Reading an antibody interface on a bacterial DUF192 protein

The target, a bacterial DUF192 domain-containing protein: MVLEPEGAPPVEVRVEVADTPAARQRGLMFRRHMPRDAGMLFIFPRAEPRSFWMRNTFLALDILFIGADRRVVGVVEHASPLTDDSRAVEADSQYVLEVHAGFARTHSLSTGTPVRFTGLPEE

The starting antibody Fv, made of VH and VL: VH: EVQLVESGGGLVQPGGSLRLSCAASGFTFRYYDMTWVRQAPGKGLEWIGYIYLGSSRTYYASWAKSRSTISRDTSKNTVYLQMGSLRAEDMAVYYCARQGGTNSPYADAWGQGTTVTVSS VL: AIRMTQSPSSFSASTGDRVTITCQASESISGALSWYQQKPGKAPKLLIYYADILESGVPSRFSGSGSGTDFTLTISSLQPEDFATYYCAQVTDDETIQLVFGGGTKVEIK

The two are predicted to dock like this:
């Protein structure tokens, strides 16, 4: 997938897709390593408020919430590893991207950033 | 400490209604989904319905949909169950539970329940 | 809707016994299964989620296994506090998050 921040170079992220209830529940649990340009894309059947746990997640993550219009609607930076606390944003999201902590700041990713899915069927 | 406290149980006549409350404390209430589950005497657990964290969006078991309403008041950290047209089979202990985030939808904290008795 | 079938429905065991409880889903659910313990007169308590992950504070004598349709809860050495009813449950719908419970398995003192 590609994120296109205004005033910064486009960013390519290689994603694993979690598009079933079971895959979304598993997420990145127990992963100790992930390439710096990789992430997990969570796909939901509709846009709704979402919250995400860091249970059994060893990686520190940035969590990008993406609306049905394929624009970032919120960012949670530096979600702490191995915490039970849920993280959420007010806006509805249909897609959620998990990447390494610091990724969003490094690439100037913020609310409003357009997103393109490459190699996936259009919905 | 996470706590869920149900109230509003008691004796109800057939055809009547129940209005249950579940007061939450010890966590950020608006970040969690909430669910209602009941258990008739000597029976298993039966899911009733579910309410999303930041909205009034609700989902119900097919048997409950026509006569149940789940709502929440974030300012009071409270979730509610209203159910009408009560029958003898609605006699049960009613539990509220919180469900984790969207990627972890398990009932990880439960109240002690409130008992609803339906007279004949 | 997906049905969850637990077996046995009840059984008697002694302290120290190895106990195995099974749960079958009517359709594949991958690893999206949880186990709950309920002691008499008490609320249920989450033991295990995503088939084999122990909830915080759950003793290591509890373990879960399985994937797809067939799942197992094992207690390696039964303790007095483990006499309870055990329920499996799963999320059934891509569009909604619903809990579907098995019928329960009661573990009684022999």
């Amino acid at each position: 997938m590609v994120l296109e921040p205004e005033g910064a170079p486009p960013v390519e992220v290689r994603v694993e897709v979690a598009d079933t209830p079971a895959a979304r529940q598993r997420g990145l649990m127990f992963r100790r390593h992930m390439p710096r340009d990789a992430g997990m894309l969570f796909i939901f059947p509709r846009a709704e408020p979402r919250s995400f746990w860091m249970r059994n997640t060893f990686l520190a993550l940035d969590i990008l919430f993406i609306g049905a219009d394929r624009r970032v609607v919120g960012v949670v930076e530096h979600a702490s590893p191995l915490t039970d606390d849920s993280r959420a944003v007010e806006a509805d999201s249909q897609y959620v991207l998990e990447v390494h902590a610091g990724f969003a700041r490094t690439h100037s990713l913020s609310t409003g950033t357009p997103v393109r899915f490459t190699g996936l069927p259009e919905e | 400490e996470v706590q869920l406290v149900e109230s509003g149980g008691g004796l109800v006549q057939p055809g009547g209604s129940l209005r249950l409350s579940c007061a939450a404390s010890g966590f950020t209430f608006r970040y969690y989904d909430m669910t209602w589950v009941r258990q008739a005497p000597g029976k298993g657990l039966e899911w009733i319905g579910y309410i999303y964290l930041g909205s009034s969006r609700t989902y119900y078991a097919s048997w409950a949909k026509s006569r149940s309403t789940i709502s929440r008041d974030t300012s009071k950290n409270t979730v509610y169950l209203q159910m009408g047209s009560l029958r003898a089979e609605d006699m049960a202990v009613y539990y509220c539970a919180r469900q984790g985030g969207t990627n972890s939808p398990y009932a990880d904290a439960w109240g002690q329940g409130t008992t609803v008795t339906v007279s004949s | 809707a997906i049905r969850m079938t637990q077996s046995p429905s009840s059984f008697s065991a002694s302290t120290g016994d190895r106990v195995t409880i099974t749960c079958q889903a009517s359709e594949s659910i991958s690893g999206a299964l949880s186990w709950y313990q309920q002691k008499p007169g008490k609320a249920p308590k989450l033991l295990i989620y995503y088939a084999d992950i122990l909830e915080s504070g759950v003793p290591s004598r509890f373990s879960g296994s399985g994937s797809g349709t067939d799942f197992t809860l094992t207690i390696s050495s039964l303790q007095p506090e483990d006499f309870a009813t055990y329920y499996c449950a799963q999320v059934t719908d891509d569009e909604t998050i619903q809990l579907v419970f098995g019928g329960g398995t009661k573990v009684e003192i022999k």

The site spans a helix from Pro21 to Arg26, a loop and strand from Phe44 to Asn56, and a patch around Ser86. Binder residues are labelled VH or VL, and unlabelled residues are the target's. Numbering is sequential along each chain rather than by an antibody scheme. All structures and effects on binding here are computed, not observed.

1. Q: VH Asn103, in CDR-H3, rests against Phe52 and hydrogen-bonds to the Trp53 backbone. What does VH p.Asn103Leu do? A: Predicted affinity falls, and the mutant cannot be placed reliably on the target. Leucine has a similar size but no amide, so the side-chain hydrogen bond probably matters here.

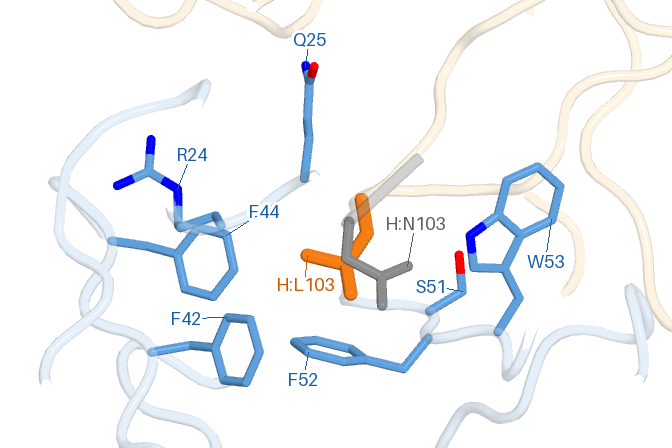
VH p.Asn103Leu near target Phe52 and Trp53, with the old side chain gray, the new one orange and target residues blue. Here and below, any dashes link polar atoms that lie close in one sampled model; only those that persist from model to model count as bonds in the text.

2. Q: VH Arg57, in CDR-H2, forms a salt bridge with Glu48 but also lies near the positive Arg46. How does the neutral VH p.Arg57Gln fare? A: It underperforms the starting design in silico, and its binding position is uncertain. The attraction to an acid may be worth more than relief from a like charge.

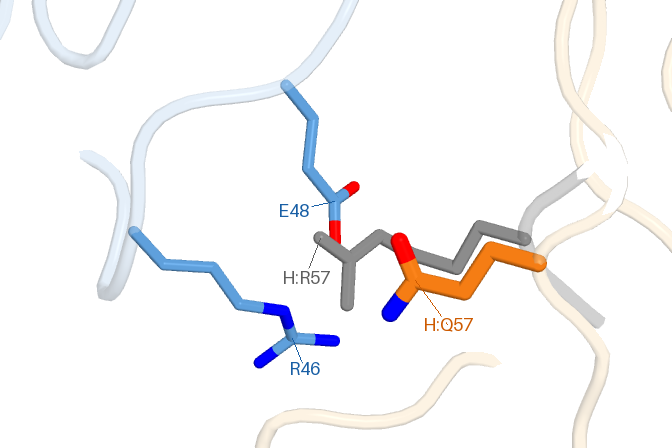
VH p.Arg57Gln with target Arg46 and Glu48.

3. Q: The framework residue VL Tyr49 hydrogen-bonds to Asn56. What follows from VL p.Tyr49Glu? A: The mutant scores below the starting design, with no trustworthy model of the complex. Glutamate is shorter and charged, and may be unable to reproduce the tyrosine's bond.

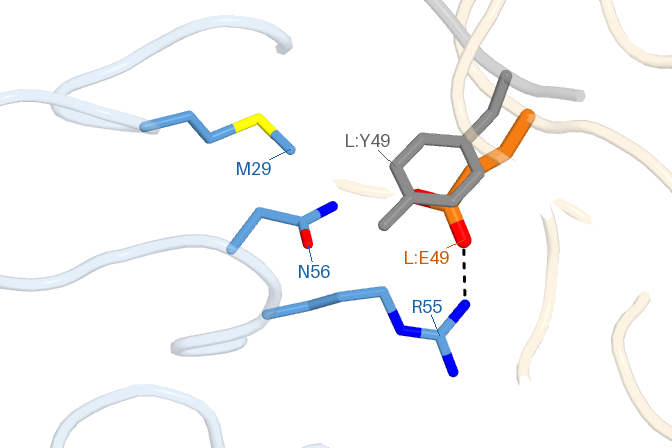
VL p.Tyr49Glu with target Met29, Arg55 and Asn56.

4. Q: VL Ser30, in CDR-L1, grazes Ala22, while VL Thr92, in CDR-L3, has no consistent partner. What happens with VL p.Ser30Glu and VL p.Thr92Asn together? A: Predicted affinity rises, and this becomes the best design so far. VL Glu30 hydrogen-bonds to Thr20 and lies against Ala22, while VL Asn92 only brushes Pro21. Across the interface, VH Tyr31 gains backbone bonding to Ser86, and VH Tyr52 loses its bond to Glu48. An acid plausibly suits the positive start of a helix, but neither substitution is tested alone.

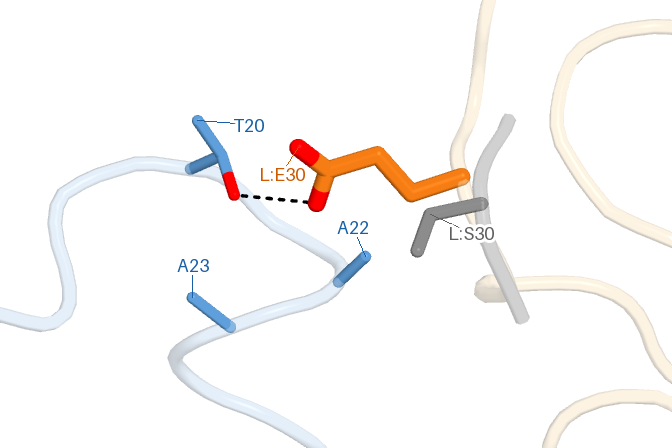
VL p.Ser30Glu with target Thr20, Ala22 and Ala23.

5. Q: VH Tyr106, in CDR-H3, leans on Gln25 and hydrogen-bonds to it. VL Asp94, in CDR-L3, contacts Pro21 and Pro45 and pairs with Arg24. What comes of combining VH p.Tyr106Arg and VL p.Asp94Ala? A: Predicted affinity falls steeply, and no dependable complex emerges. Removing an acid and adding a base near an arginine-bearing helix is a likely cause, along with losing the ring, though the effects cannot be separated.

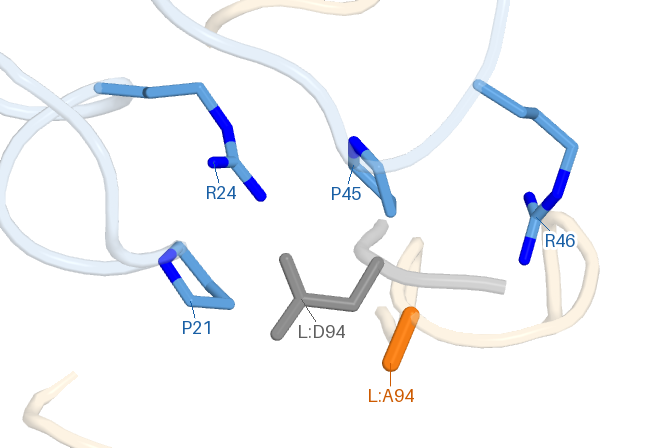
VL p.Asp94Ala with target Pro21, Arg24, Pro45 and Arg46.

6. Q: In the best design so far, VH Arg57 sits against Pro49 and forms a salt bridge with Asp92. Where does VH p.Arg57Tyr land? A: It scores below that design. The tyrosine keeps the Pro49 contact and hydrogen-bonds to Asp92, but the charge pairing is gone, and VH Tyr31 loses contacts with Asp85 and Ser86. As with glutamine, a neutral side chain seems a poor substitute for the cation.

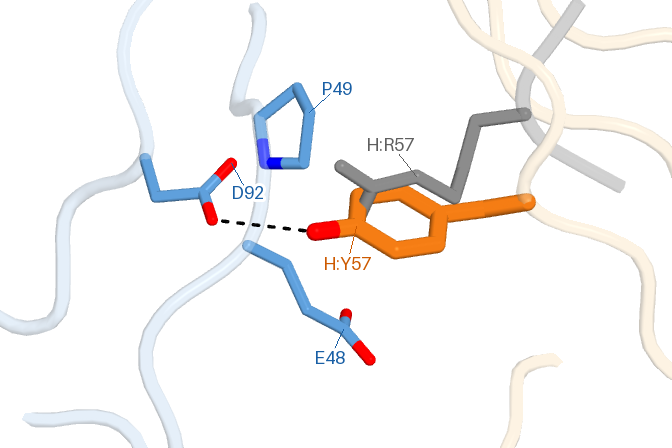
VH p.Arg57Tyr with target Glu48, Pro49 and Asp92.

7. Q: VH Tyr52, in CDR-H2, now contacts Pro49 and Arg50 and hydrogen-bonds to the latter's backbone. What is the effect of VH p.Tyr52Lys? A: The mutant outperforms the best design so far in silico and replaces it. The lysine runs along Glu48, forms a salt bridge with it and hydrogen-bonds to the Pro49 backbone. Nearby, VH Arg30 pairs with Glu90, and VH Tyr31 shifts toward Ser51 and Ala88. A flexible cation probably suits this acidic loop better than a ring does.

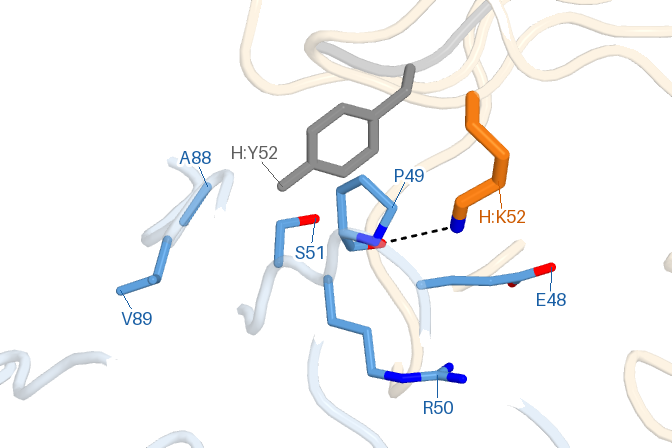
VH p.Tyr52Lys with target Glu48, Pro49 and Arg50.

8. Q: VH Tyr32, in CDR-H1, lies against Ser86. What does shrinking it by VH p.Tyr32Ser do? A: Predicted affinity is essentially unchanged, and the tyrosine stays. The serine has no lasting contact with the target, and the VH Tyr31 backbone lets go of Ser51. The ring apparently contributes little.

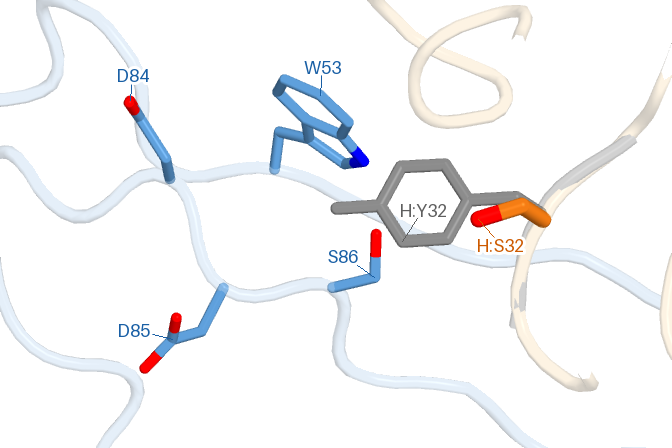
VH p.Tyr32Ser with target Asp84, Asp85 and Ser86.

9. Q: VL Thr96, in CDR-L3, just reaches Arg46. What does enlarging it by VL p.Thr96Tyr do? A: The mutant scores level with the best design so far and is not kept. The ring settles against Arg46, while the bond between VH Tyr31 and Ser51 again disappears. The added contact may be too peripheral to count for much.

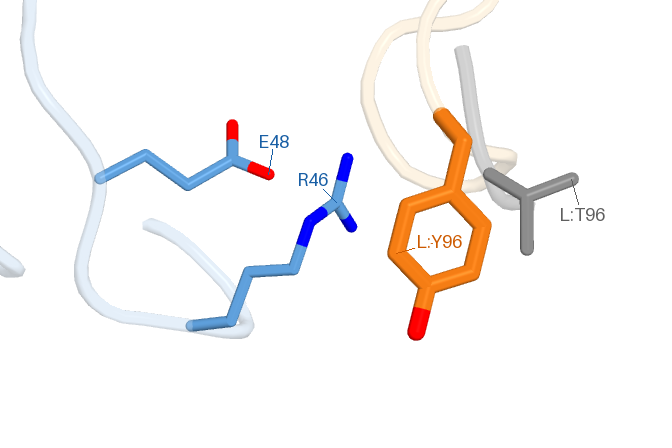
VL p.Thr96Tyr with target Arg46 and Glu48.

10. Q: In CDR-H3, VH Gly100 skims Ser51 and Trp53, while VH Thr102 contacts Phe44 and Phe52 and bonds backbone to backbone with Ser51. How do VH p.Gly100Tyr and VH p.Thr102Glu perform together? A: They underperform in silico. The tyrosine contacts Trp53, Asp84 and Ser86, and the glutamate keeps the backbone bond and pairs with Arg50. However, the glutamate also approaches Glu48, VH Lys52 comes near Arg50, and VL Asp93 loses its links to Arg24 and Arg46. Repulsion and disturbed neighbours may outweigh the gains, with neither substitution individually to blame on this evidence.

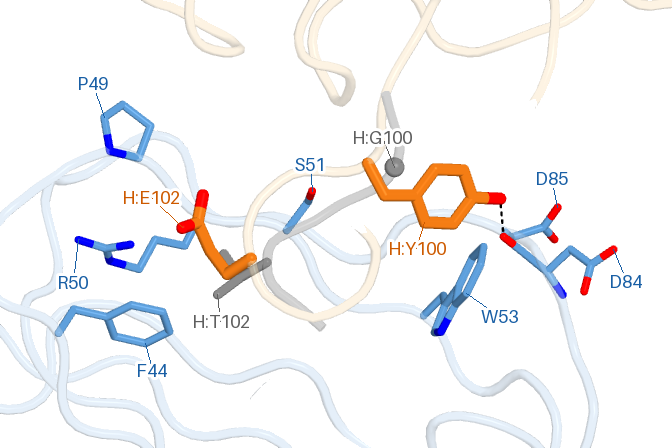
VH p.Thr102Glu and VH p.Gly100Tyr with target Phe44, Arg50, Ser51, Trp53 and Asp84.

11. Q: VH Asn103 still engages Phe52 and the Trp53 backbone, and VL Val91, in CDR-L3, lightly touches Pro21 and Gln25. What results when VH p.Asn103Leu is joined by VL p.Val91His? A: Predicted affinity falls. The leucine nestles among Arg24, Phe42, Phe44 and Phe52, and the histidine hydrogen-bonds to Gln25. Yet the Trp53 bond is gone, and VH Tyr106 no longer leans on Gln25. This echoes the first mutant in suggesting that hydrophobic contact cannot replace the amide, though the histidine's share is unknown.

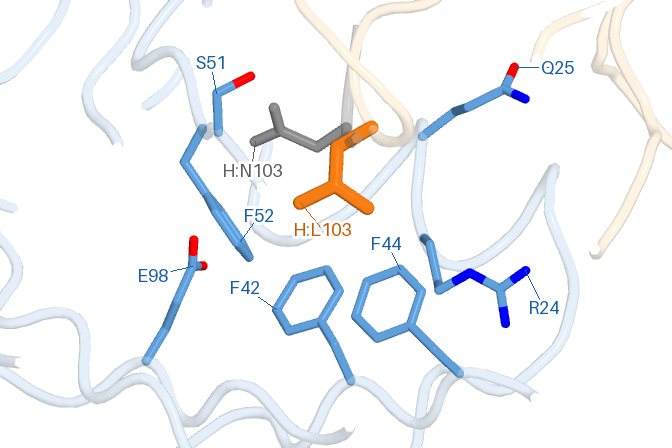
VH p.Asn103Leu with target Arg24, Phe42, Phe44 and Phe52.

12. Q: VH Arg57 now contacts Glu48, hydrogen-bonds to the Ala47 backbone and pairs with Asp92, while VH Asn103 holds Phe52 and Trp53 as before. What about VH p.Arg57Gly with VH p.Asn103Asp? A: This mutant scores below the best design so far. The glycine has no stable contact, and the aspartate stays against Phe52 without bonding to Trp53. Aspartate shares asparagine's shape but lacks its hydrogen-bond donor. Either loss could account for the result, and both fit the earlier mutants.

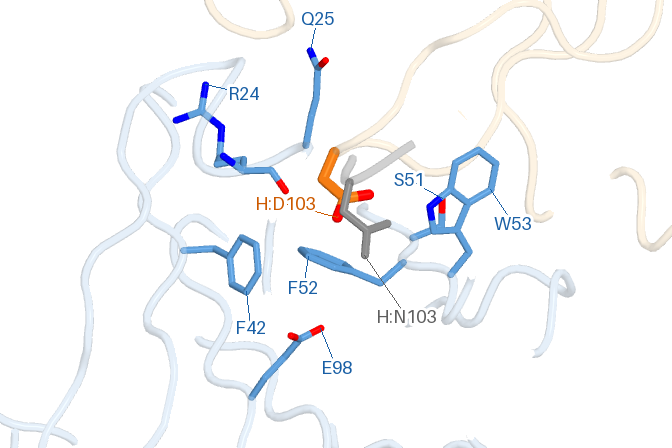
VH p.Asn103Asp with target Phe52 and Trp53.

13. Q: VH Arg30, in CDR-H1, forms a salt bridge with Glu90. How does VH p.Arg30Asn compare? A: Predicted affinity holds about steady, and the arginine is retained. The asparagine scarcely reaches Glu90, and VH Lys52 trades its hydrogen bond with Pro49 for simple contact. The salt bridge may be exposed to water, where such pairs often add little.

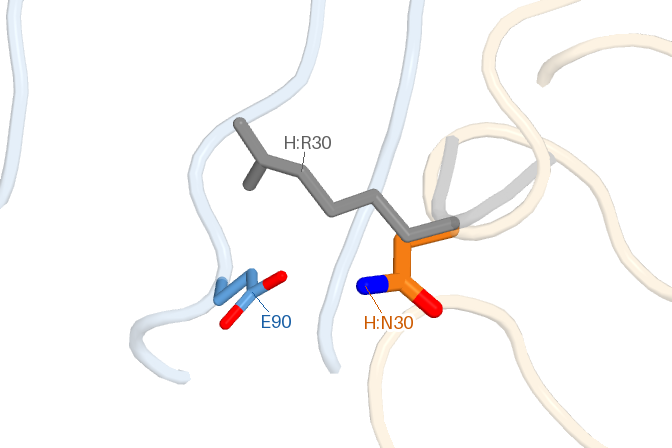
VH p.Arg30Asn with target Glu90.

14. Q: VH Ser104, in CDR-H3, rests against Trp53. What happens when VH p.Ser104Gly removes its side chain? A: Predicted affinity rises, making this the best design so far. The glycine only grazes Trp53, and VL Ile53 loses touch with Met29, so the contacts do not explain the gain. Glycine may let the loop adopt a more comfortable backbone shape.

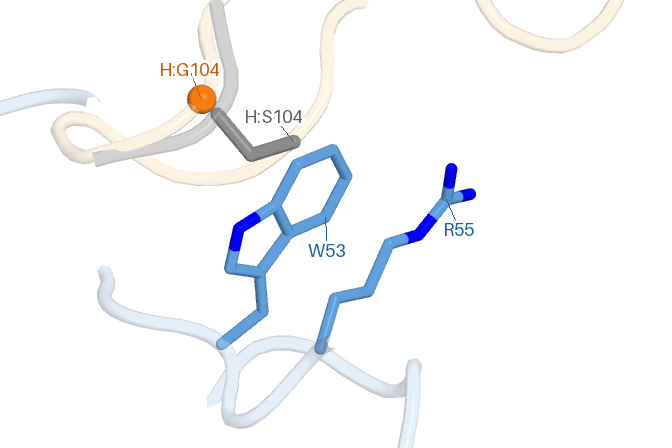
VH p.Ser104Gly with target Trp53 and Arg55.

15. Q: VH Tyr106 hydrogen-bonds to Gln25 and now lies against both Gln25 and Trp53. What does VH p.Tyr106Gln do? A: It underperforms in silico and is set aside. The glutamine makes only glancing contact with either residue, and VH Thr102 shifts from Arg50 toward Phe52. The ring probably supplies both surface and a well-placed hydroxyl, which also fits the mutant that carried arginine here.

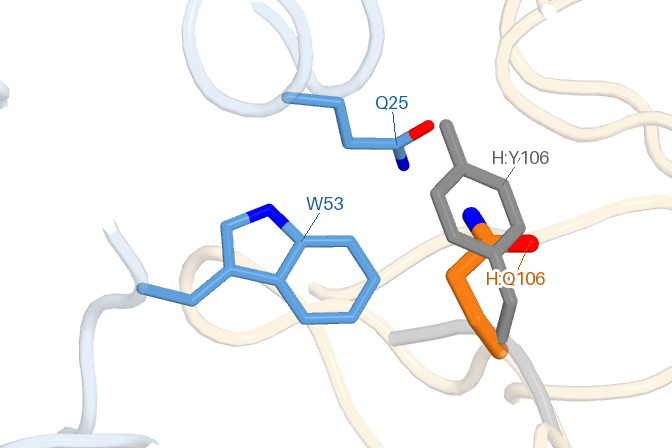
VH p.Tyr106Gln with target Gln25 and Trp53.

The best design overall is mutant 14, carrying VH p.Tyr52Lys, VH p.Ser104Gly, VL p.Ser30Glu and VL p.Thr92Asn. It scores far above the starting design in silico, and its interface is modelled with confidence.

Its sequence: VH: EVQLVESGGGLVQPGGSLRLSCAASGFTFRYYDMTWVRQAPGKGLEWIGYIKLGSSRTYYASWAKSRSTISRDTSKNTVYLQMGSLRAEDMAVYYCARQGGTNGPYADAWGQGTTVTVSS VL: AIRMTQSPSSFSASTGDRVTITCQASESIEGALSWYQQKPGKAPKLLIYYADILESGVPSRFSGSGSGTDFTLTISSLQPEDFATYYCAQVNDDETIQLVFGGGTKVEIK

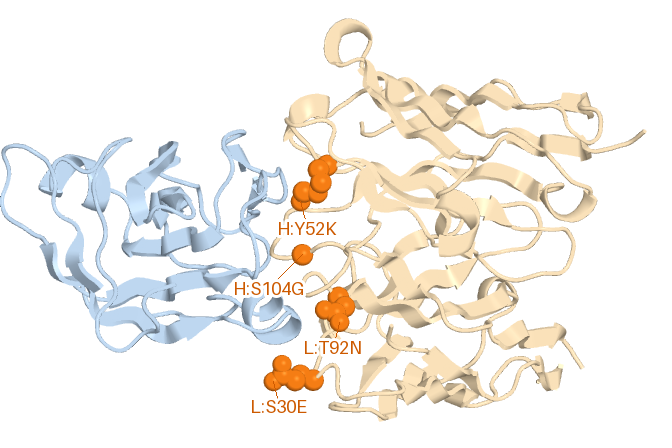
The final complex, with the target pale blue, the binder pale orange and the side chains that differ from the start as orange spheres.

What does this target want from a binder? At the centre, the predictions favor a CDR-H3 that bonds to the target's backbone, with VH Thr102 at Ser51 and the amide of VH Asn103 at Trp53. They also favor glycine at VH 104 and a tyrosine at VH 106 spanning Gln25 and Trp53.

On the flanks, they favor matched charges. VH Lys52 and VH Arg57 supply cations for Glu48 and Asp92. VL Glu30 and VL Asp94 supply acids near the start of the helix and Arg24, though both were tested only in paired substitutions. VL Tyr49 is worth keeping for its bond to Asn56, whereas VH 30, VH 32 and VL 96 tolerate the changes tried.

The predictions argue against neutralizing VH 57, replacing the amide at VH 103, giving up the tyrosines at VH 106 or VL 49, and adding bulk and acid together at VH 100 and VH 102. Here, extra contacts tend not to raise predicted affinity when they cost an existing hydrogen bond or charge pair without an adequate replacement.